# A nanobody against a winged helix-turn-helix regulator: design review

The most distinctive feature of this site is a glutamate on a helix near the target's C-terminal end. In the starting design it faced an arginine, a tyrosine and a phenylalanine of the binder at once. The target was a winged helix-turn-helix transcriptional regulator from a Clostridiaceae bacterium, possibly one domain of it. The binder was a nanobody, which reaches its target mainly through three variable loops, CDR1 to CDR3.

Every structure and every verdict below was computed; none of it was measured in an experiment.

Target sequence: MENTKDKYDIEIYADVLKVLGNKTRLSIVKILDRSESCVCYFTELFEMSQSAISQHMQRLKDIELIKEDPRKQWVFYTLDKDSIYYPFVKSIIDQVPDDIFDVDEIASFMEERCC

Starting nanobody sequence: QVQLQESGGGLVQAGGSLRLSCVASGRTDNLGRTVWFRQAPGKERKFVAAISRRHTYYAESVKGRFTISRDNAKNTVHLQMNSLKPEDTAVYYCHSLDKETWNSYWGKGTQVTVSS

Predicted complex (target, then binder):
Amino acid sequence: MENTKDKYDIEIYADVLKVLGNKTRLSIVKILDRSESCVCYFTELFEMSQSAISQHMQRLKDIELIKEDPRKQWVFYTLDKDSIYYPFVKSIIDQVPDDIFDVDEIASFMEERCC
Amino acid sequence: QVQLQESGGGLVQAGGSLRLSCVASGRTDNLGRTVWFRQAPGKERKFVAAISRRHTYYAESVKGRFTISRDNAKNTVHLQMNSLKPEDTAVYYCHSLDKETWNSYWGKGTQVTVSS
Repeated sequence: MENTKDKYDIEIYADVLKVLGNKTRLSIVKILDRSESCVCYFTELFEMSQSAISQHMQRLKDIELIKEDPRKQWVFYTLDKDSIYYPFVKSIIDQVPDDIFDVDEIASFMEERCC
Repeated sequence: QVQLQESGGGLVQAGGSLRLSCVASGRTDNLGRTVWFRQAPGKERKFVAAISRRHTYYAESVKGRFTISRDNAKNTVHLQMNSLKPEDTAVYYCHSLDKETWNSYWGKGTQVTVSS
């Protein structure tokens, strides 16, 4: 079944592009397509404050690109692959290099630092 | 602007040790974490160990045998590899990320060969 109205709404696509038009948010989305992660991994990778990373996560959550998964004292994030925007976002991030992270590296960090 | 150079590879018998070095030169002031990867022939590049300002962490397959460390005075990251096994045979690469630009830098690699 098609989501034809949302698929053809130029304003929604423009909003997605505006949100992805930031190197931190674009990188976060690329990483989350490959692996779930916590804010602490992103603060480590990008050397940014937790509050700065959380603001980026909120921007992505507001446009329905990511999901939160609270687990005890930690919040895990994943890319929302059921989002009506996901096919468009996927077409973009498939062209984004992934050489700044590794899936096993993320997993090792989270296991040791309880993210 | 930044160049990474690995050294310390070679041929060693199983159970032996090697110490790899990754020396950074050029505009190194903004280099962030350093990660060691390895790639065996015909296989994908795999994570080995990472060091940032605050943390070290390791792939499960090397935990307890490998130790990563940094000598800031020499802009050098070391990988001490003990109790080496034939499955550790690979080309070892160091990688660093500029924390301001997020430019990715790779060394050319150093061969480690562990004979049984």

Numbering runs sequentially along each chain. The glutamate is Glu105. Binder Arg33 (CDR1) formed a salt bridge with it, Tyr57 (CDR2) a hydrogen bond, and framework Phe47 packed against it. Nearby lay more acidic residues (Glu44, Glu47, Asp99, Asp102, Glu112) and a greasy patch of Leu45, Phe46 and Ile100. Each candidate carried its replacements on the running best, and became the new running best only if it was predicted to be stronger.

## CDR2 beside Glu44, and CDR3 at Glu47

The first candidate combined serine 52 to isoleucine and histidine 55 to glutamine, both in CDR2. It was expected to be a much weaker binder, and the running best stayed. Ser52 had hydrogen-bonded to the target's Glu44, while His55 had hydrogen-bonded to and packed on Arg113. The new complex could not be placed reliably, so its contacts are unknown. Isoleucine's side chain cannot hydrogen-bond, which may have contributed.

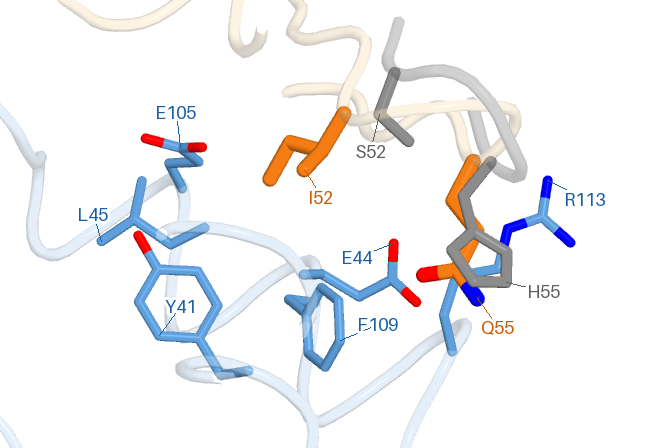
Serine 52 to isoleucine and histidine 55 to glutamine, with the old side chains gray, the new ones orange, and target residues including Glu44, Glu105 and Arg113 blue. Throughout, dashed lines are the polar contacts of just the one model drawn; the text follows the consensus of the predictions, so the two can differ.

Next came arginine 54 to isoleucine in CDR2 and lysine 99 to valine in CDR3. Together they were expected to help, and this candidate became the running best. Arg54 had made no lasting contact; Ile54 packed on the target's Glu44. Lys99 had paired its charge with Glu47, whereas Val99 packed on both Glu47 and Phe46. Arg33 also gained a hydrogen bond to Tyr41 and packing on Leu45. Valine probably suited greasy Phe46 better than a charged lysine did, though the two replacements were not separated.

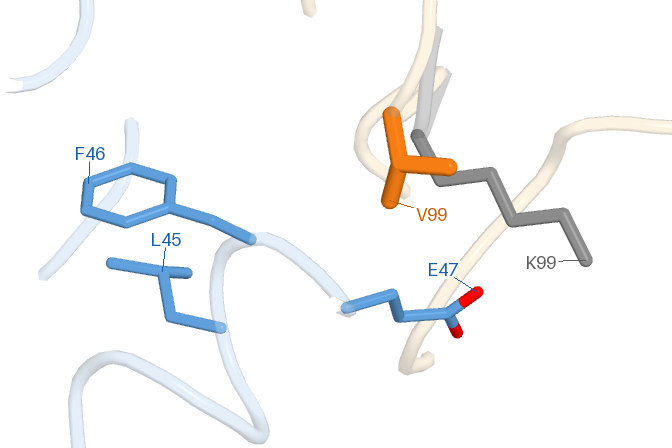
Lysine 99 to valine, near the target's Leu45, Phe46 and Glu47.

## The Asp99 loop and the Glu105 helix

Two CDR3 replacements followed: threonine 101 to glutamine and serine 104 to histidine. The candidate was expected to be a weaker binder, so it was not kept. Ser104 had hydrogen-bonded to the target's Asp99; His104 only grazed Asp99 and Ile100. Thr101's slight touch on Lys23 vanished, and Arg33 lost its bond to the backbone of Ile100. The bulkier histidine may have fitted poorly here.

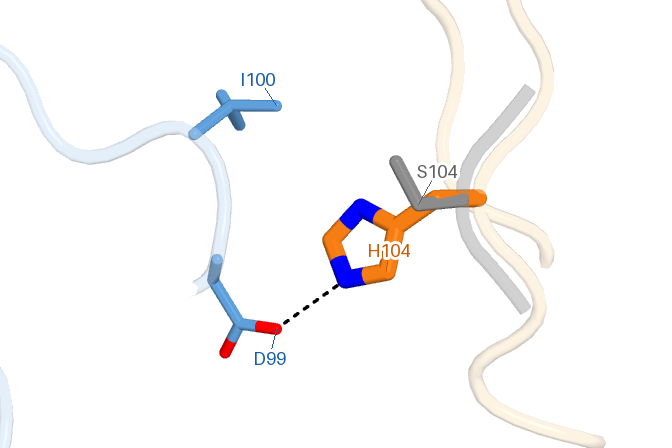
Serine 104 to histidine, near the target's Asp99 and Ile100.

Leucine 31 to proline in CDR1 was then paired with tyrosine 57 to phenylalanine in CDR2. The pair was expected to hurt badly, and the running best was unchanged. Tyr57 had hydrogen-bonded to Glu105 and packed on Glu105, Ser108 and Phe109 of the target; Leu31 had no lasting contact. No trustworthy placement emerged for the variant. Phenylalanine lacks the hydroxyl needed for that hydrogen bond, a plausible part of the loss.

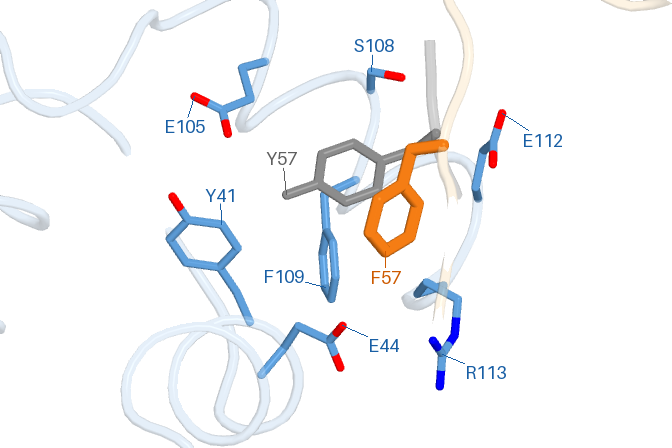
Tyrosine 57 to phenylalanine, near target residues including Glu105, Ser108 and Phe109.

In CDR2, tyrosine 57 to arginine was tried with tyrosine 58 to asparagine. This candidate, too, was expected to be a much weaker binder and was dropped. Arg57 formed salt bridges with the target's Glu44 and Glu105 and packed on Phe109, but no longer on Ser108. Tyr58's backbone hydrogen bond to Ser108 faded to a light touch. Ser52 lost its bond to Glu44, and Arg33 its bond to the backbone of Ile100. The added charge pairs apparently did not make up for the lost aromatic and polar contacts.

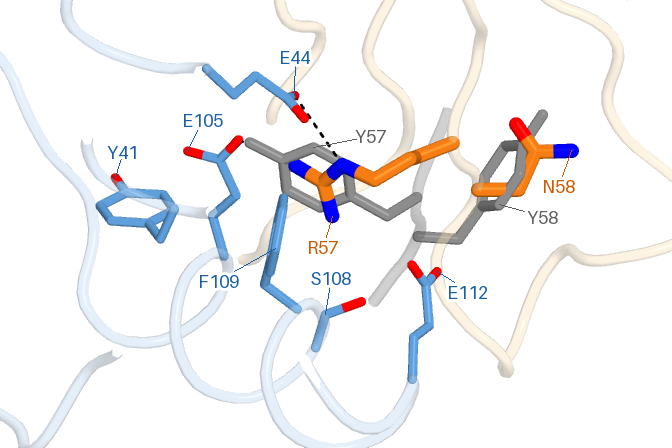
Tyrosine 57 to arginine and tyrosine 58 to asparagine, near target residues including Glu44, Glu105 and Ser108.

Serine 52 to threonine and histidine 55 to aspartate came next, again in CDR2. They were expected to hurt badly, and the running best stood. Thr52 kept the hydrogen bond to Glu44. His55 had by now bonded to Glu44 and packed on Glu44 and Arg113; Asp55 merely brushed Arg113. Tyr57 also lost its contacts with Glu105. A negative aspartate would be expected to sit badly near Glu44, though the pair was tested only together.

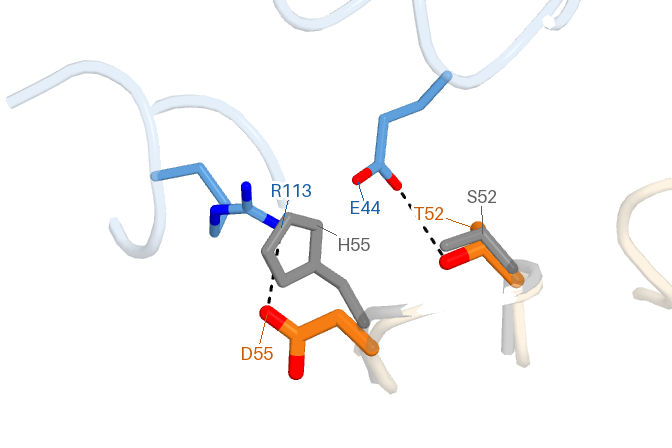
Serine 52 to threonine and histidine 55 to aspartate, near the target's Glu44 and Arg113.

## Around Phe46 and Glu105

Arginine 53 to serine in CDR2 was joined by tryptophan 102 to phenylalanine in CDR3. The result was expected to be a stronger binder, and it became the running best. Arg53 gave up a salt bridge with the target's Glu47, and Ser53 found no lasting contact. Phe102 kept all of Trp102's packing, on Lys23, Thr24, Ser27 and Phe46. Leu97 gained packing on Leu45 as Arg33 lost it. A smaller aromatic ring evidently sufficed at 102, but the contacts do not explain the improvement.

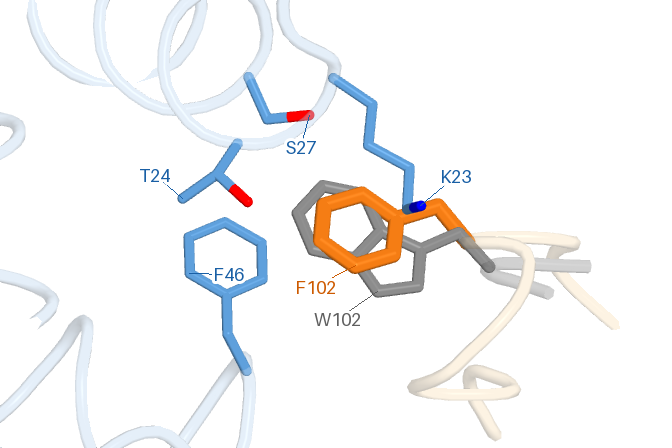
Tryptophan 102 to phenylalanine, near the target's Lys23, Thr24, Ser27 and Phe46.

The following candidate carried tyrosine 57 to phenylalanine and phenylalanine 102 to isoleucine. It was expected to be a much weaker binder, and was set aside. Phe57 packed only on the target's Phe109, without the hydrogen bond to Glu105. Ile102 held Lys23 and Phe46 but lost Thr24 and Ser27. Losing a hydroxyl at one end and an aromatic ring at the other may both have cost something.

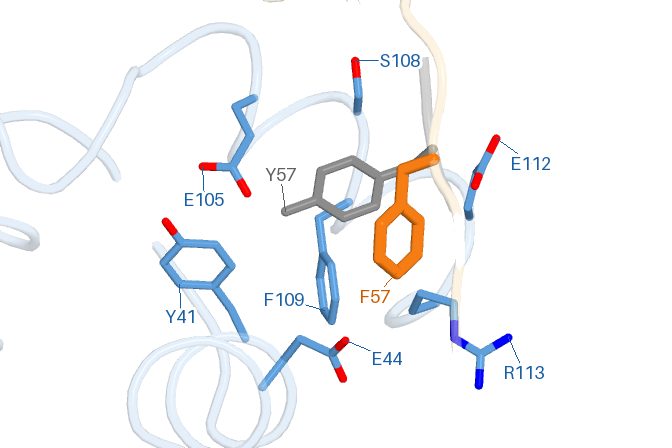
Tyrosine 57 to phenylalanine, near target residues including Glu105, Ser108 and Phe109.

Arginine 33 to tryptophan in CDR1 was combined with histidine 55 to valine in CDR2. Binding was expected to suffer greatly, and nothing was carried forward. Arg33 had paired with Glu105 and hydrogen-bonded to Tyr41 and the backbone of Ile100, all on the target; His55 had contacted Glu44 and Arg113. The variant had no dependable placement. Uncharged tryptophan cannot replace the salt bridge, a likely handicap.

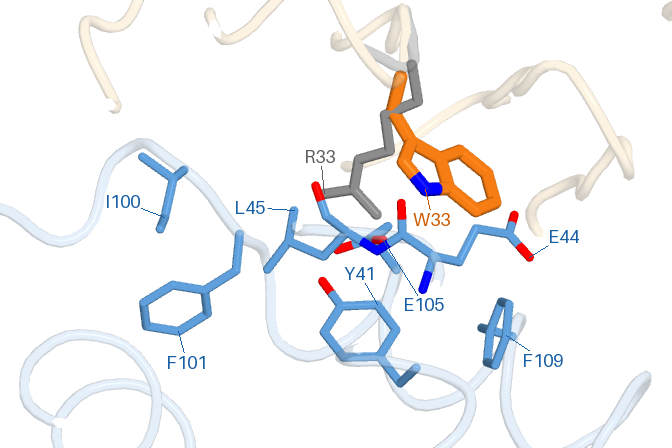
Arginine 33 to tryptophan, laid onto the earlier design's pose, near target residues including Tyr41, Ile100 and Glu105.

Glycine 32 to asparagine in CDR1 and phenylalanine 102 to valine in CDR3 were then tested together. They were expected to hurt badly, leaving the running best in place. Asn32 gained a hydrogen bond to and packing on the target's Glu47, which Gly32 had only grazed. Val102, however, packed on Lys23 alone, and Arg33 lost its hydrogen bonds to Tyr41 and the backbone of Ile100. The smaller valine probably covered too little of the Phe46 patch.

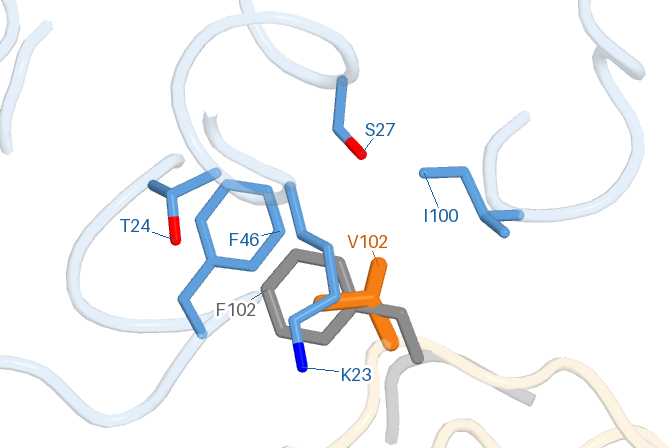
Phenylalanine 102 to valine, near target residues including Lys23, Thr24 and Phe46.

## Ile100, Glu47 and the centre of CDR2

Threonine 56 to glycine in CDR2 accompanied leucine 97 to valine in CDR3. This candidate was expected to be a stronger binder and replaced the running best. Thr56's faint touch on the target's Glu112 disappeared. Val97 kept packing on Ile100 but not on Leu45. His55 lost its contacts with Glu44 and Arg113, while Ser53's backbone gained a hydrogen bond to Glu44 and Ser104 packed on Asp99. These mixed changes do not account for the gain.

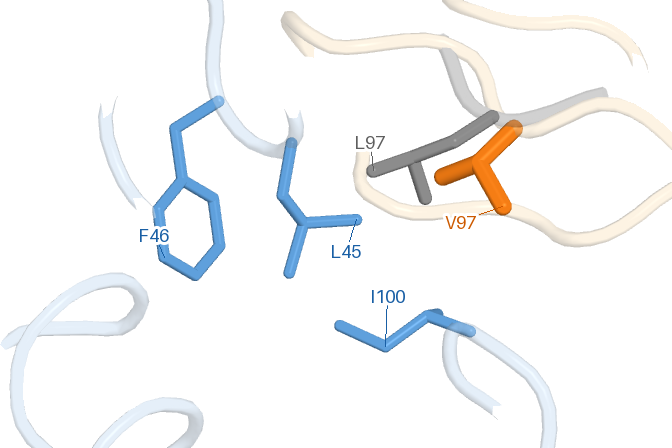
Leucine 97 to valine, near the target's Leu45, Phe46 and Ile100.

Two neighbours in CDR1 changed next: glycine 32 to arginine and arginine 33 to tyrosine. The pair was expected to make a much weaker binder, so the running best remained. Gly32 had grazed the target's Glu47, and Arg33 had held Glu105, Tyr41 and the backbone of Ile100. Again the model could not settle on a placement. Tyrosine carries no positive charge to pair with Glu105, and an arginine one position away may not have substituted.

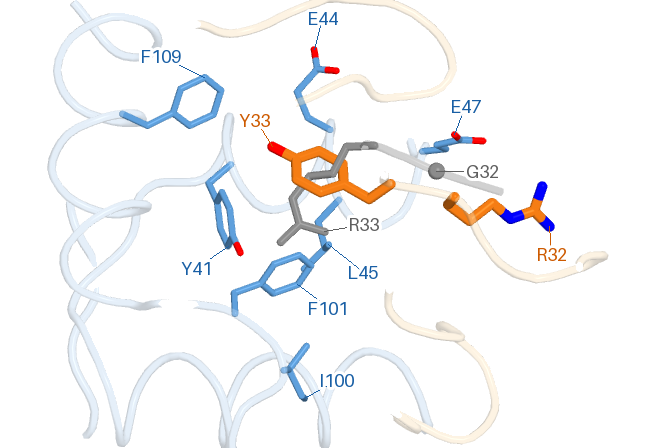
Glycine 32 to arginine and arginine 33 to tyrosine, near target residues including Tyr41, Glu47 and Ile100.

Glycine 32 to lysine was next paired with serine 52 to histidine. The candidate was expected to be weaker, though not drastically, and was not adopted. Lys32 packed on the target's Glu47. His52 left Glu44, which Ser52 had bonded to and packed on, and instead bonded to and packed on Glu105. Arg33 lost Tyr41, and Ser53's backbone lost Glu44. Perhaps the larger histidine disturbed its neighbours, since new contacts appeared as well.

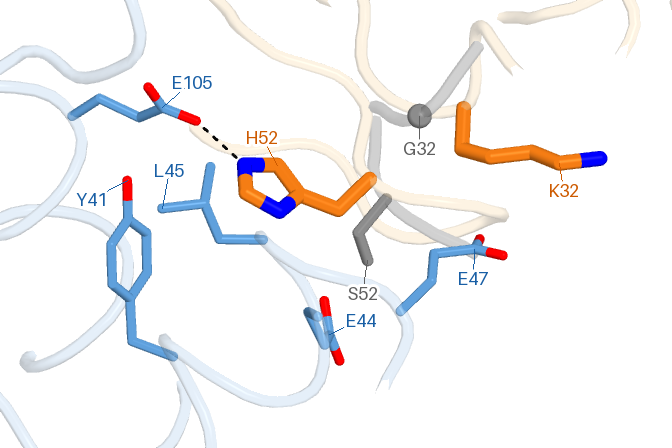
Glycine 32 to lysine and serine 52 to histidine, near target residues including Glu44, Glu47 and Glu105.

## Lys23, Asp99 and the Phe46 patch

Alanine 59 to valine at the end of CDR2 and glutamate 100 to tyrosine in CDR3 made up another candidate. Binding was expected to be essentially unchanged, and the running best was retained. Position 59 still touched the target's Ser108 lightly. Residue 100 still hydrogen-bonded to Lys23 through its backbone, which would explain why its side chain mattered little.

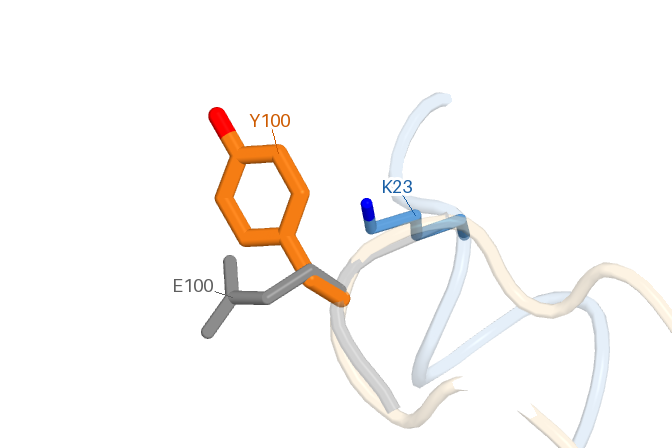
Glutamate 100 to tyrosine, near the target's Lys23.

Alanine 59 to proline was tried alongside phenylalanine 102 to threonine. It was expected to be a much weaker binder and went no further. Pro59 kept the light touch on Ser108. Phe102 had packed on the target's Lys23, Thr24 and Phe46, but Thr102 made only glancing contacts. Its small, partly polar side chain probably suited the greasy patch poorly.

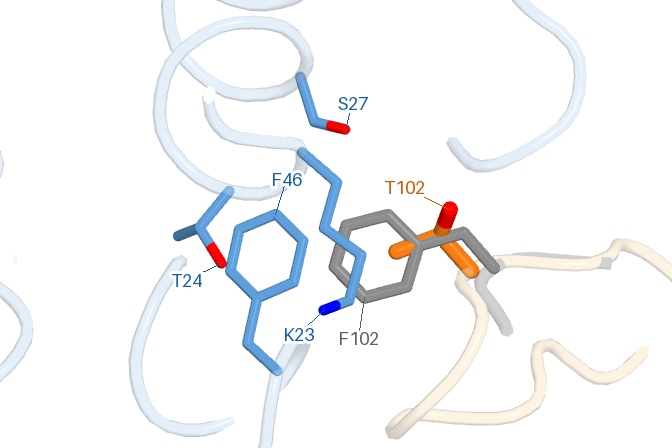
Phenylalanine 102 to threonine, near the target's Lys23, Thr24, Ser27 and Phe46.

Leucine 31 to aspartate in CDR1 and histidine 95 to leucine in CDR3 followed. They were expected to hurt, and the running best stayed put. His95 had hydrogen-bonded to the backbone of the target's Asp99; Leu95, whose side chain cannot, just touched it. Leu31's slight contact with Glu47 was also lost, and an aspartate there would face like charge. Arg33 did gain packing on Leu45.

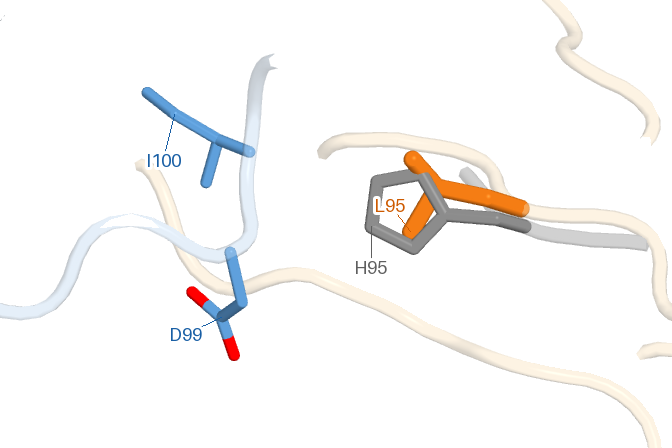
Histidine 95 to leucine, near the target's Asp99 and Ile100.

Within CDR3, valine 99 to leucine was combined with serine 104 to glutamate. The candidate was expected to be a much weaker binder, and was rejected. Leu99 kept the packing on the target's Phe46 and Glu47. Glu104 still packed on Asp99 but lost the hydrogen bond to its backbone and set two negative charges close together, a likely source of repulsion. Arg33 also lost Tyr41.

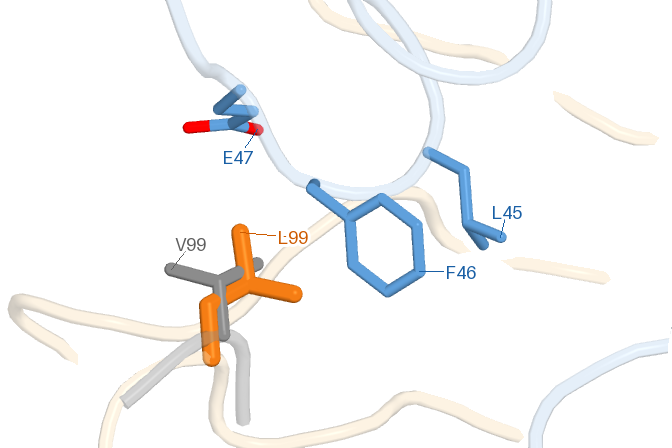
Valine 99 to leucine, near the target's Leu45, Phe46 and Glu47.

Phenylalanine 102 to leucine came with asparagine 103 to arginine. No real difference in binding was expected, so the running best was kept. Leu102 still packed on the target's Lys23 and Phe46, losing only Thr24, and residue 103 had no lasting contact either way. Leucine is greasy and fairly large, which may be enough here.

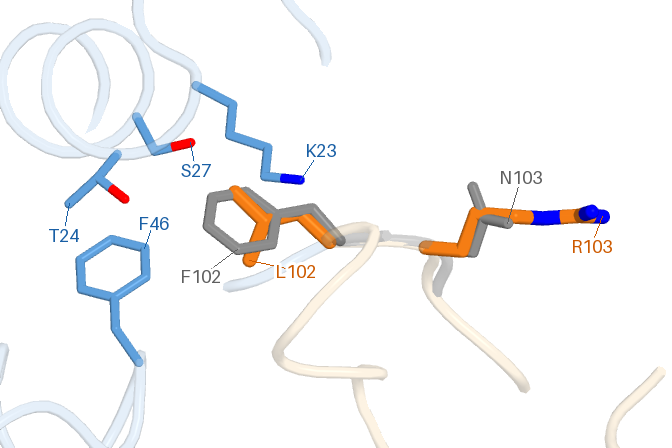
Phenylalanine 102 to leucine and asparagine 103 to arginine, near the target's Lys23, Thr24, Ser27 and Phe46.

The last candidate joined phenylalanine 102 to threonine with serine 104 to asparagine. It was expected to hurt badly, and the running best held. Thr102 packed on the target's Lys23 only, losing Thr24 and Phe46. Asn104 still hydrogen-bonded to and packed on Asp99. The lost greasy contact at 102 is therefore the more visible damage, though the pair was never split.

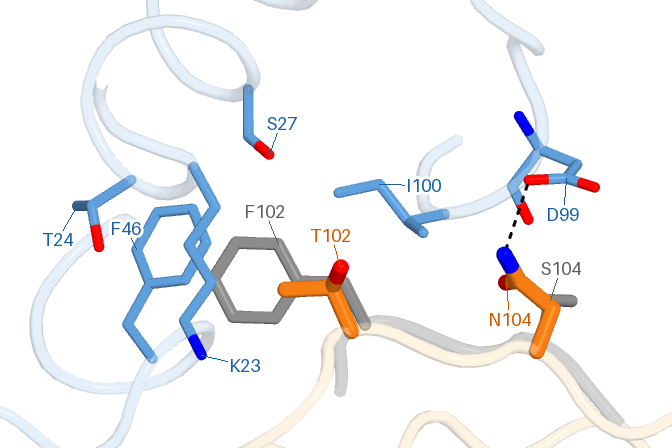
Phenylalanine 102 to threonine and serine 104 to asparagine, near target residues including Lys23, Phe46 and Asp99.

## The final design

The best design overall was the one that introduced Gly56 and Val97, on top of Ile54, Val99, Ser53 and Phe102. It was expected to be a much stronger binder than the starting design, with a confidently predicted interface.

Final nanobody sequence: QVQLQESGGGLVQAGGSLRLSCVASGRTDNLGRTVWFRQAPGKERKFVAAISSIHGYYAESVKGRFTISRDNAKNTVHLQMNSLKPEDTAVYYCHSVDVETFNSYWGKGTQVTVSS

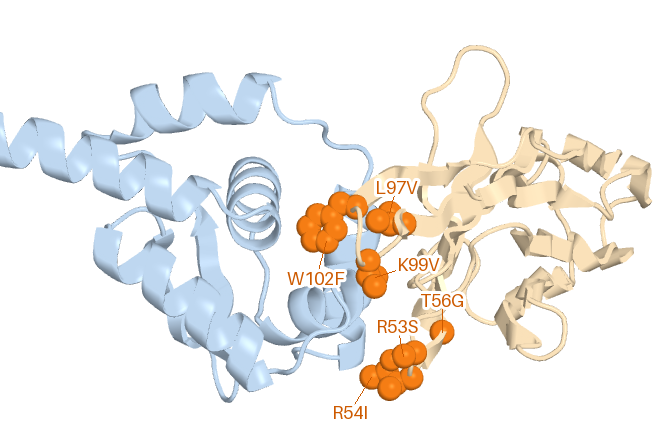
The whole final complex, with the target pale blue, the binder pale orange, and the side chains that differ from the start shown as orange spheres.

## What this target wants from a binder

The predictions favored a positive charge facing Glu105: Arg33 also reached Tyr41 and Ile100, and both candidates that replaced it were expected to be much weaker. They favored tyrosine at 57, where phenylalanine (twice) and arginine all came with large predicted losses.

Against Phe46 and Lys23, position 102 wanted a sizeable greasy side chain. Phenylalanine served well and leucine about equally; isoleucine, valine and threonine appeared only in much weaker candidates, each with a second replacement. Valine at 99 and 97 suited the same greasy surface, though the benefit of each was never isolated.

Small polar Ser52 and Ser104 were favored beside Glu44 and Asp99. Every alternative tried there came in a weaker candidate, even those that kept a hydrogen bond, and added negative charge near Asp99 looked especially unwise. His95 was best left able to hydrogen-bond. His55 also seemed worth keeping, but its role is unclear, because the final design showed no lasting contact from it.

Salt bridges to Glu47 appeared dispensable, since the running best improved after losing them. Positions 59, 100 and 103 tolerated at least one change each, so they offer room for adjustment. As most replacements were tested in pairs, these remain leanings of the predictions, to be checked one position at a time.